# Reading a nanobody interface with archaeal ribosomal protein eS24

The target is the archaeal small ribosomal subunit protein eS24, or possibly one domain of it: MKMDISINEKTENPLLKRTEVRFTVEFEGSTPSRKEVREKLCTLLKSSPELTVIREMKQGFGSKKLLGIARVYSDAEAAKIEHKHILAREKGEKAKKEKKEEKKAEEKK

The starting binder is a 114-residue nanobody (VHH): DVQLQESGGGLVQAGGSLRLSCAASGSISNFFMLGWWRQAPGKEREFVARIDVDGKTTLADSVKGRFTISIDSAENTLALQMNRLKPEDTAVYYCFADSFRKYWGQGTQVTVSS

Predicted complex (target, then binder):
Amino acid sequence: MKMDISINEKTENPLLKRTEVRFTVEFEGSTPSRKEVREKLCTLLKSSPELTVIREMKQGFGSKKLLGIARVYSDAEAAKIEHKHILAREKGEKAKKEKKEEKKAEEKK
Amino acid sequence: DVQLQESGGGLVQAGGSLRLSCAASGSISNFFMLGWWRQAPGKEREFVARIDVDGKTTLADSVKGRFTISIDSAENTLALQMNRLKPEDTAVYYCFADSFRKYWGQGTQVTVSS
């Protein structure tokens, strides 16, 4: 599996002690997980995984492209809270994705 | 930073056709939705057409059957083919893109004479 990440935009927010990063993922093979994307993004940004949170990832145009937003925090406590929130939401979103794919397949029939 | 630039506007007689193009400074594939809106003098900006990442297109009722929205990935452009134009289609047409932030072009004037 190959994955290339491009950083499209960085916006610093000193009041919230974070940097918002907009990025694009181009990949071959199966869709990368948020964990895989976060790890490669951290390498590119020279940041730690504990301070980096993937906020959103959404399919872009084309079958092998994802668009995403990440936040890189300078406050470890805020980053830990957001990590916990994102993990809980991912469990719910996986269930919704499976329902959506089944519904879409049914509508085609 | 993303910049959108429209082209292809102008003056045309009713019943005629125009093709608008929208060029993006970055890859047009870096969005999850692209579209066209228009604004006539003294009116609010109104939706015309959009295309989503799955290729699904949506057009306003007033332009269905006359307008077609498309993406040319090789040219990195969004297009709007406008056929059987009517005077009420006269407006400034704006290119629109969404990638968690909304981007608007400068607009291009379309004038349809009776």

The site consists of the target's strand residues E9, R22, E56, K58, Q59, K65, L67, G68 and I69, plus its loop residues G60 and F61, so it mixes charged and hydrophobic side chains. Numbering runs sequentially along each chain and follows no antibody scheme. Every structure and binding outcome here is computed, and none is measured.

Each candidate makes one or more substitutions in the template, meaning the best binder so far, and is compared with it. The first template is the starting nanobody, which the model cannot place on the target with confidence.

## The three CDRs

The first candidate is F31Y in CDR1, and here is the predicted call: binding is down. Neither version has a reliable pose, so there are no contacts to explain why adding a hydroxyl to the ring hurts. The template keeps F31.

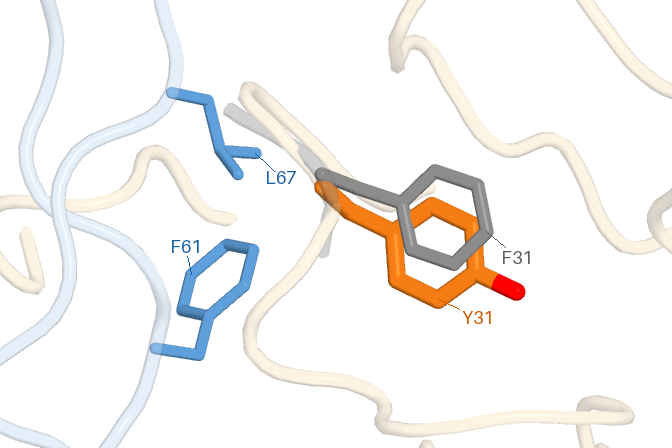
F31Y near target F61 and L67, with the earlier binder laid onto the new pose, the old side chain in gray, the new one in orange and target residues in blue. Throughout, dashed lines are the polar contacts of just the one model drawn; the text follows the consensus of the predictions, so the two can differ.

Following R101W in CDR3, the modelled complex shows impaired binding. A flexible, positively charged side chain gives way to a bulky aromatic one, but placement is uncertain both before and after, which leaves the cause open. R101 stays.

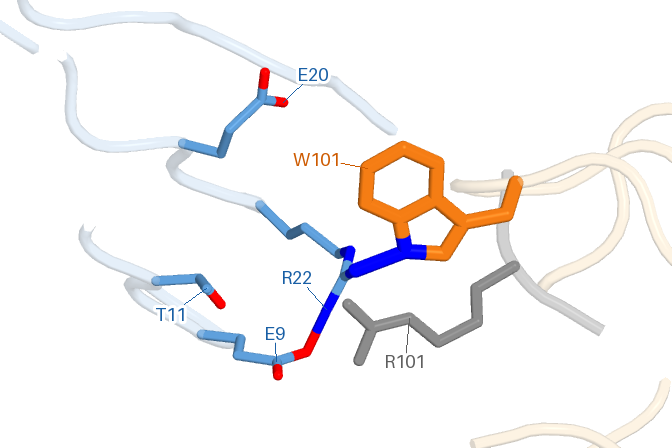
R101W with target E9, T11, E20 and R22.

With I51L included in CDR2, the binder is expected to outbind the template. A confident pose now appears, in which the binder's L51 rests against target F61. Leucine and isoleucine are the same size but branch at different carbons, so the gain plausibly comes from how the side chain fits beside that ring. This candidate becomes the template.

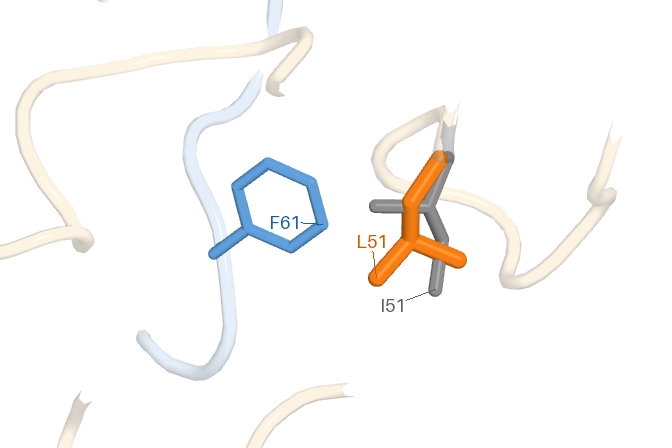
I51L beside target F61, with the earlier binder laid onto the new pose.

## Around target G60, F61 and K65

Try L34M in CDR1, and binding holds steady, per the model. Methionine lies against target F61 as leucine does, and the binder's F31 also comes into contact with that ring, to no clear benefit. Either hydrophobic side chain seems to serve at position 34, and the template keeps L34.

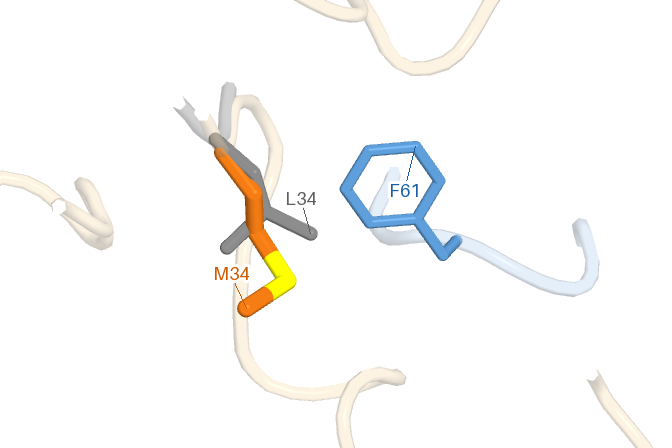
L34M beside target F61.

Next to the template, the variant with M33W in CDR1 and V53N in CDR2 is predicted to bind far worse. In the template, M33 only grazes target F61, while V53 sits against target G60 and F61. The variant has no dependable pose. Tryptophan could crowd the region, and a polar asparagine could be a poor neighbor for a phenyl ring, but their effects cannot be separated. Both are dropped.

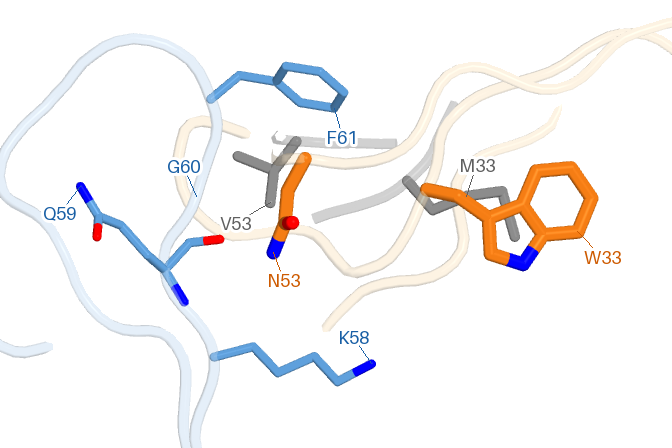
M33W and V53N near target K58, Q59, G60 and F61, with the variant laid onto the template's pose.

Bottom line on S29G with M33N, both in CDR1: much poorer predicted binding. The template's S29 hydrogen-bonds to target K65, and its M33 lies at the edge of target F61. With both replaced, the model no longer settles on a placement. Glycine removes the hydroxyl and may loosen the loop, while asparagine makes a hydrophobic position polar. Either could be responsible, and neither is kept.

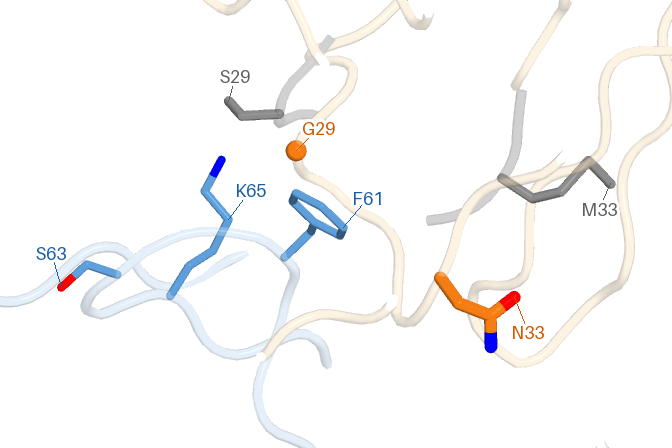
S29G and M33N with target F61, S63 and K65.

For M33D in CDR1 together with the reversion L51I in CDR2, the computed call is that binding is sharply down. The template has L51 against target F61 and M33 just brushing it, whereas the variant cannot be placed reliably and is discarded. Tryptophan, asparagine and aspartate at position 33 have each accompanied a large loss, which suggests that methionine supports the binder's own structure. Each came with another substitution, though, so this remains a suspicion.

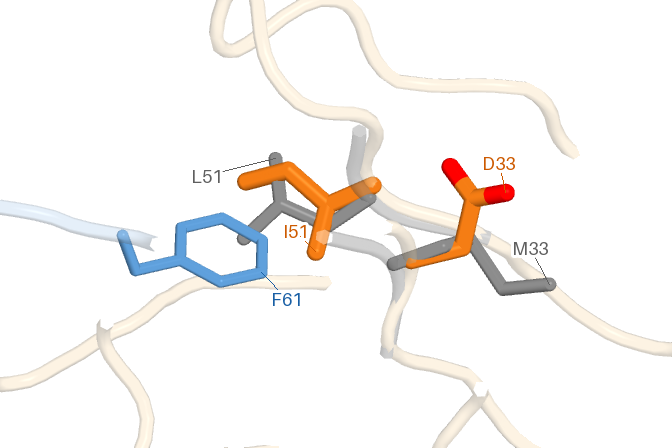
M33D and L51I near target F61, with the variant superposed on the template's pose.

## CDR3 and the charged patch at target E9 and R22

Following S99N in CDR3, the complex shows improved binding in the model. The binder's S99 reaches target R22 through a backbone hydrogen bond. N99 retains that bond and also engages R22 with its side chain. An amide oxygen is a good acceptor for arginine and reaches farther than a serine hydroxyl, which may explain the gain. N99 joins L51 in the template.

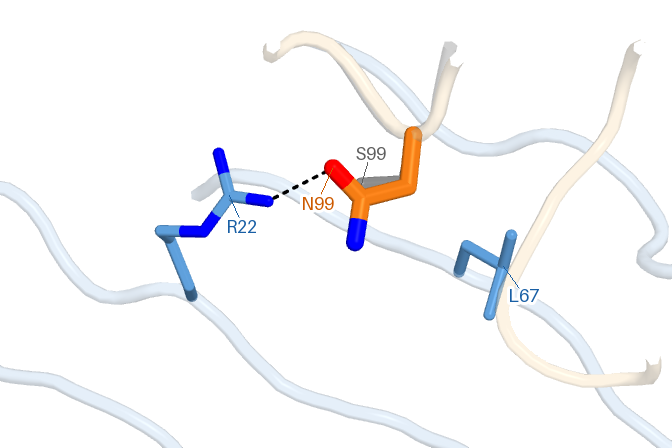
S99N with target R22 and L67.

With Y103W at the end of CDR3, the binder is expected to track the template closely. Both rings make only glancing contact with target R22, so the larger one has little to add. The backbone hydrogen bond from binder N99 to target R22 disappears without an evident cost. Y103 is retained.

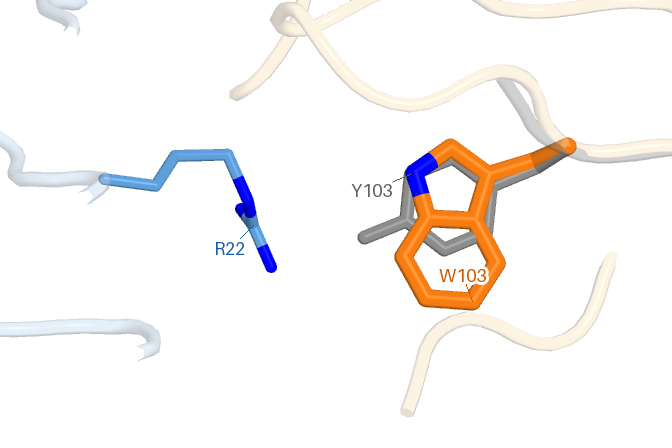
Y103W near target R22, with the earlier binder laid onto the new pose.

Try F31Q in CDR1 with R101E in CDR3, and binding drops steeply, per the model. In the template, F31 forms a backbone-to-backbone hydrogen bond with target F61. The binder's R101 makes a salt bridge with target E9 and lies against target R22, despite their shared positive charge. The variant has no trustworthy pose. Glutamate could be repelled by E9, and losing the ring at position 31 could reshape CDR1, but the pair does not show which matters more. The template is unchanged.

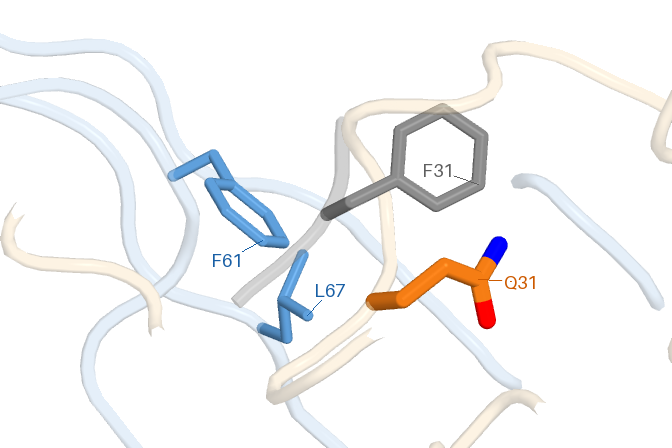
F31Q with target F61 and L67.

## CDR1 and CDR2 facing target K65 and F61

Next to the template, the variant with N30D in CDR1 and V53A in CDR2 is predicted to bind better. The hydrogen bond from binder N30 to target K65 becomes a salt bridge with D30, which adds a complementary charge with almost no change in shape. The binder's A53, although smaller than valine, still contacts target G60 and F61. Elsewhere, binder N99 loses its backbone hydrogen bond to target R22. The salt bridge is an appealing explanation, but this candidate alone cannot assign the credit. Both substitutions enter the template.

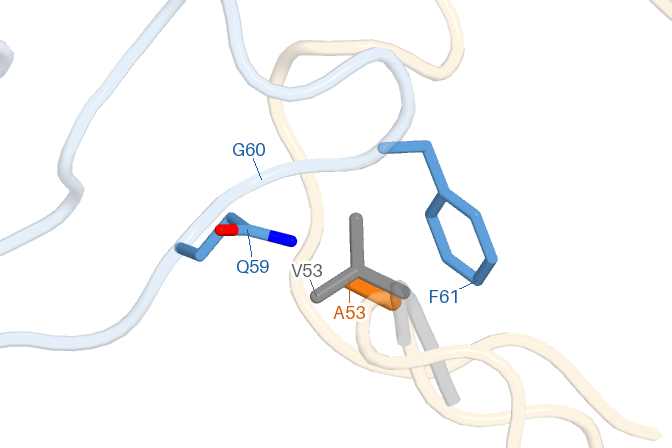
V53A near target Q59, G60 and F61, with the earlier binder laid onto the new pose.

Bottom line on D30A in CDR1: poorer computed binding. The salt bridge to target K65 is gone, and alanine merely skims target L67. Binder N99 picks up a hydrogen bond to target R22, which does not make up the difference. Because only position 30 changes, this supports a real contribution from the aspartate, probably through charge pairing. D30 stays.

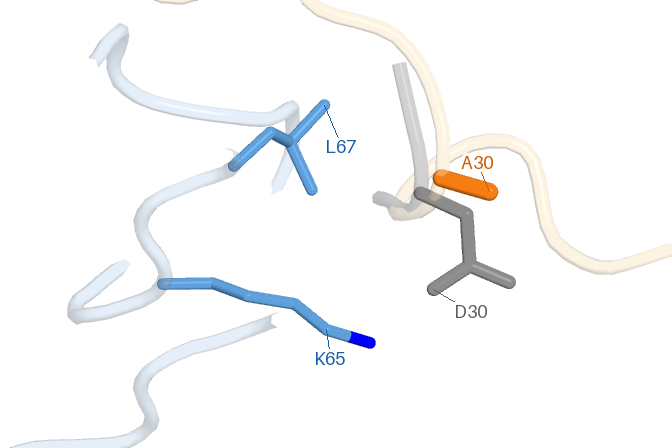
D30A with target K65 and L67.

Here is the model's call for F31A in CDR1: binding is far down. The backbone-to-backbone hydrogen bond with target F61 survives, so the residue's own contacts do not explain the loss. Nearby, binder S29 stops packing against target K65 and meets F61 instead. One reading is that the phenyl ring holds CDR1 in shape, which would also fit the losses with tyrosine and with the glutamine-containing pair. The template keeps F31.

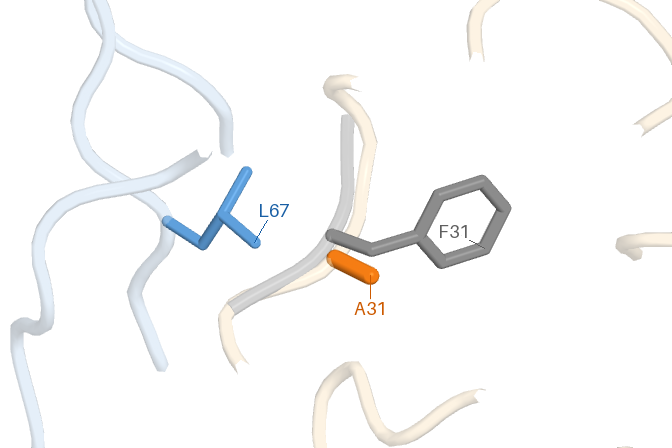
F31A near target L67.

Following L51I in CDR2, this time alone, the modelled complex shows essentially unchanged binding. Leucine sits against target F61, while isoleucine hardly reaches it. The leucine that helps the starting nanobody thus matters little here, perhaps because the substitutions gained since then help hold the pose. This also points toward M33D in the earlier pair, although that template was different. L51 remains.

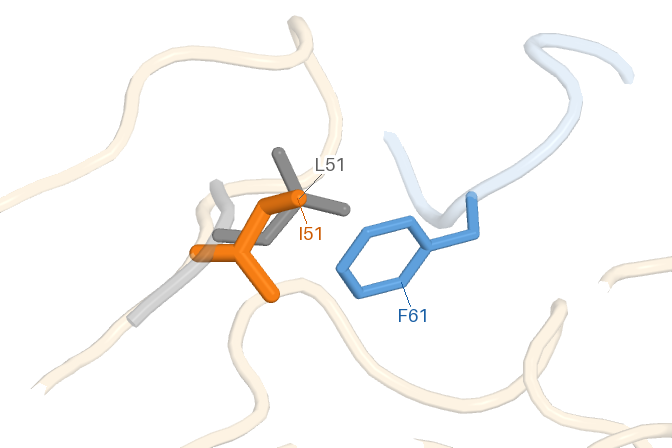
L51I beside target F61.

## The strand surface and the neighboring loop

With Y103W in CDR3 of the current template, predicted binding again stays about level. Tyrosine brushes target R22, and tryptophan makes no consistent contact with the target. A neutral result in both templates suggests that this position lies at the rim of the interface. The substitution is not carried forward.

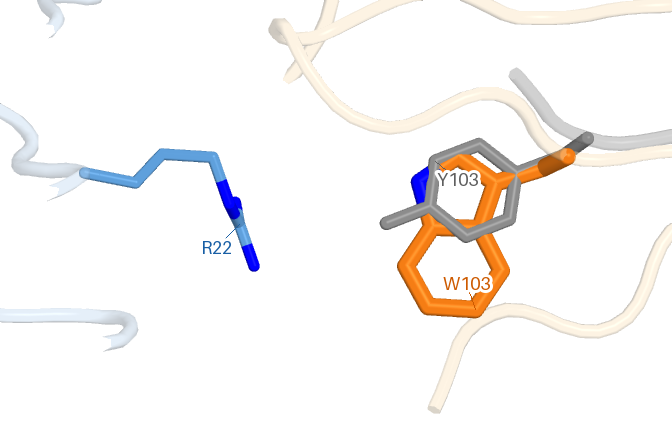
Y103W near target R22.

Try R101N in CDR3, and binding holds steady, per the model. Arginine lies against target E9 and R22 and forms a salt bridge with E9, but it also brings its positive charge close to R22. Asparagine simply hydrogen-bonds to E9. Lost attraction and relieved repulsion may roughly cancel. A polar partner for E9 seems sufficient, a role that bulky tryptophan or negative glutamate would probably fill poorly. The template keeps R101.

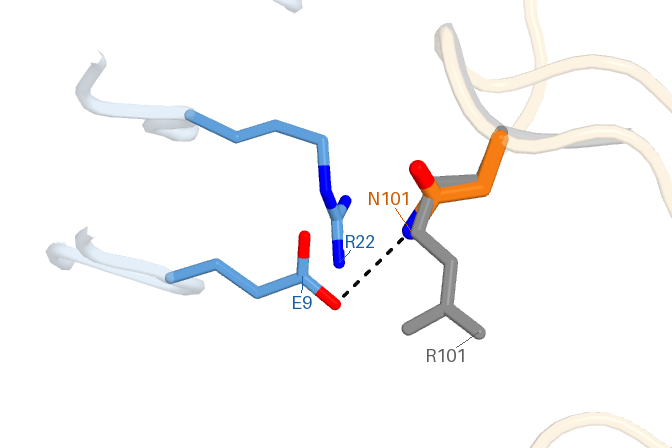
R101N with target E9 and R22.

Next to the template, the variant with F32Y and L34M, both in CDR1, is predicted to bind about equally well. Tyrosine covers target K58 and L67 as phenylalanine does, and methionine keeps the contact with target F61. As with L34M alone, binder F31 gains packing against F61. These conservative changes appear to preserve the existing fit, and neither is adopted.

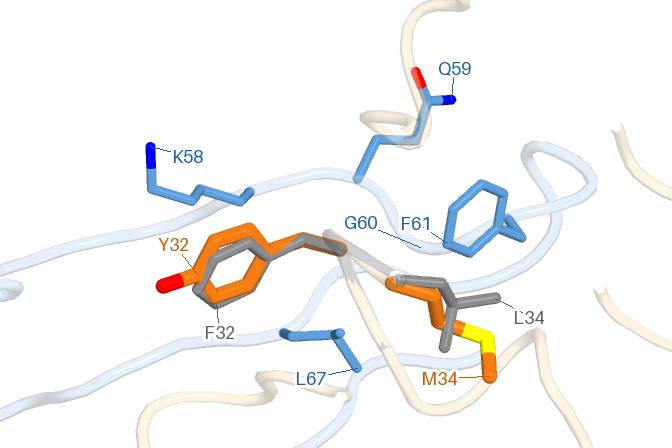
F32Y and L34M with target K58, Q59, G60, F61 and L67.

Bottom line on S29I in CDR1: much poorer binding in the model. Serine hydrogen-bonds to target K65 and nestles against it. Isoleucine has no hydroxyl and contacts target F61 instead, and binder F31 also gains packing there. The added hydrophobic contact does not compensate, probably because this position needs a small polar residue facing the lysine. S29 stays.

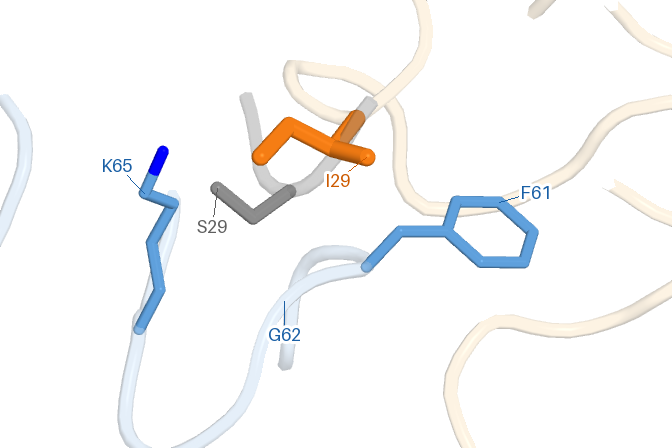
S29I with target F61, G62 and K65.

## The whole interface

The best design carries N30D, I51L, V53A and S99N: DVQLQESGGGLVQAGGSLRLSCAASGSISDFFMLGWWRQAPGKEREFVARLDADGKTTLADSVKGRFTISIDSAENTLALQMNRLKPEDTAVYYCFADNFRKYWGQGTQVTVSS

It is predicted to bind far better than the starting nanobody, with moderate confidence in the modelled interface.

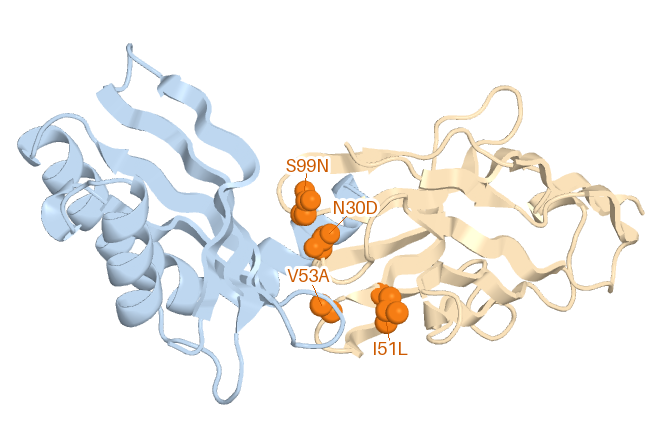
The whole final complex, with the target in pale blue, the binder in pale orange and the side chains that differ from the start as orange spheres.

The predictions favor a hydrophobic surround for target F61, built from the binder's L34, L51, A53 and framework residue I71. Methionine is tolerated at position 34, and so is isoleucine at 51 once the other substitutions are present. On the strands, binder F32 covers target K58 and L67, and tyrosine is tolerated in its place. Binder F100 spans target E56, K58, L67, G68 and I69, although its role, like that of I71, rests on the modelled structure alone.

At target K65, the predictions favor a small hydrogen-bonding serine at binder position 29 and a negatively charged aspartate at 30. They also favor phenylalanine at 31, even though its hydrogen bond to the target runs through the backbone. Opposite target E9, either arginine or asparagine serves at binder position 101. Asparagine at 99 helps when introduced, but it is not among the final design's steady contacts.

The single substitutions that the predictions most strongly disfavor are S29I and F31A, followed by D30A and, in the starting nanobody, F31Y and R101W. Replacing binder M33 also looks risky, as do S29G, F31Q, V53N and R101E, with the caveat that each of these appears only alongside another substitution.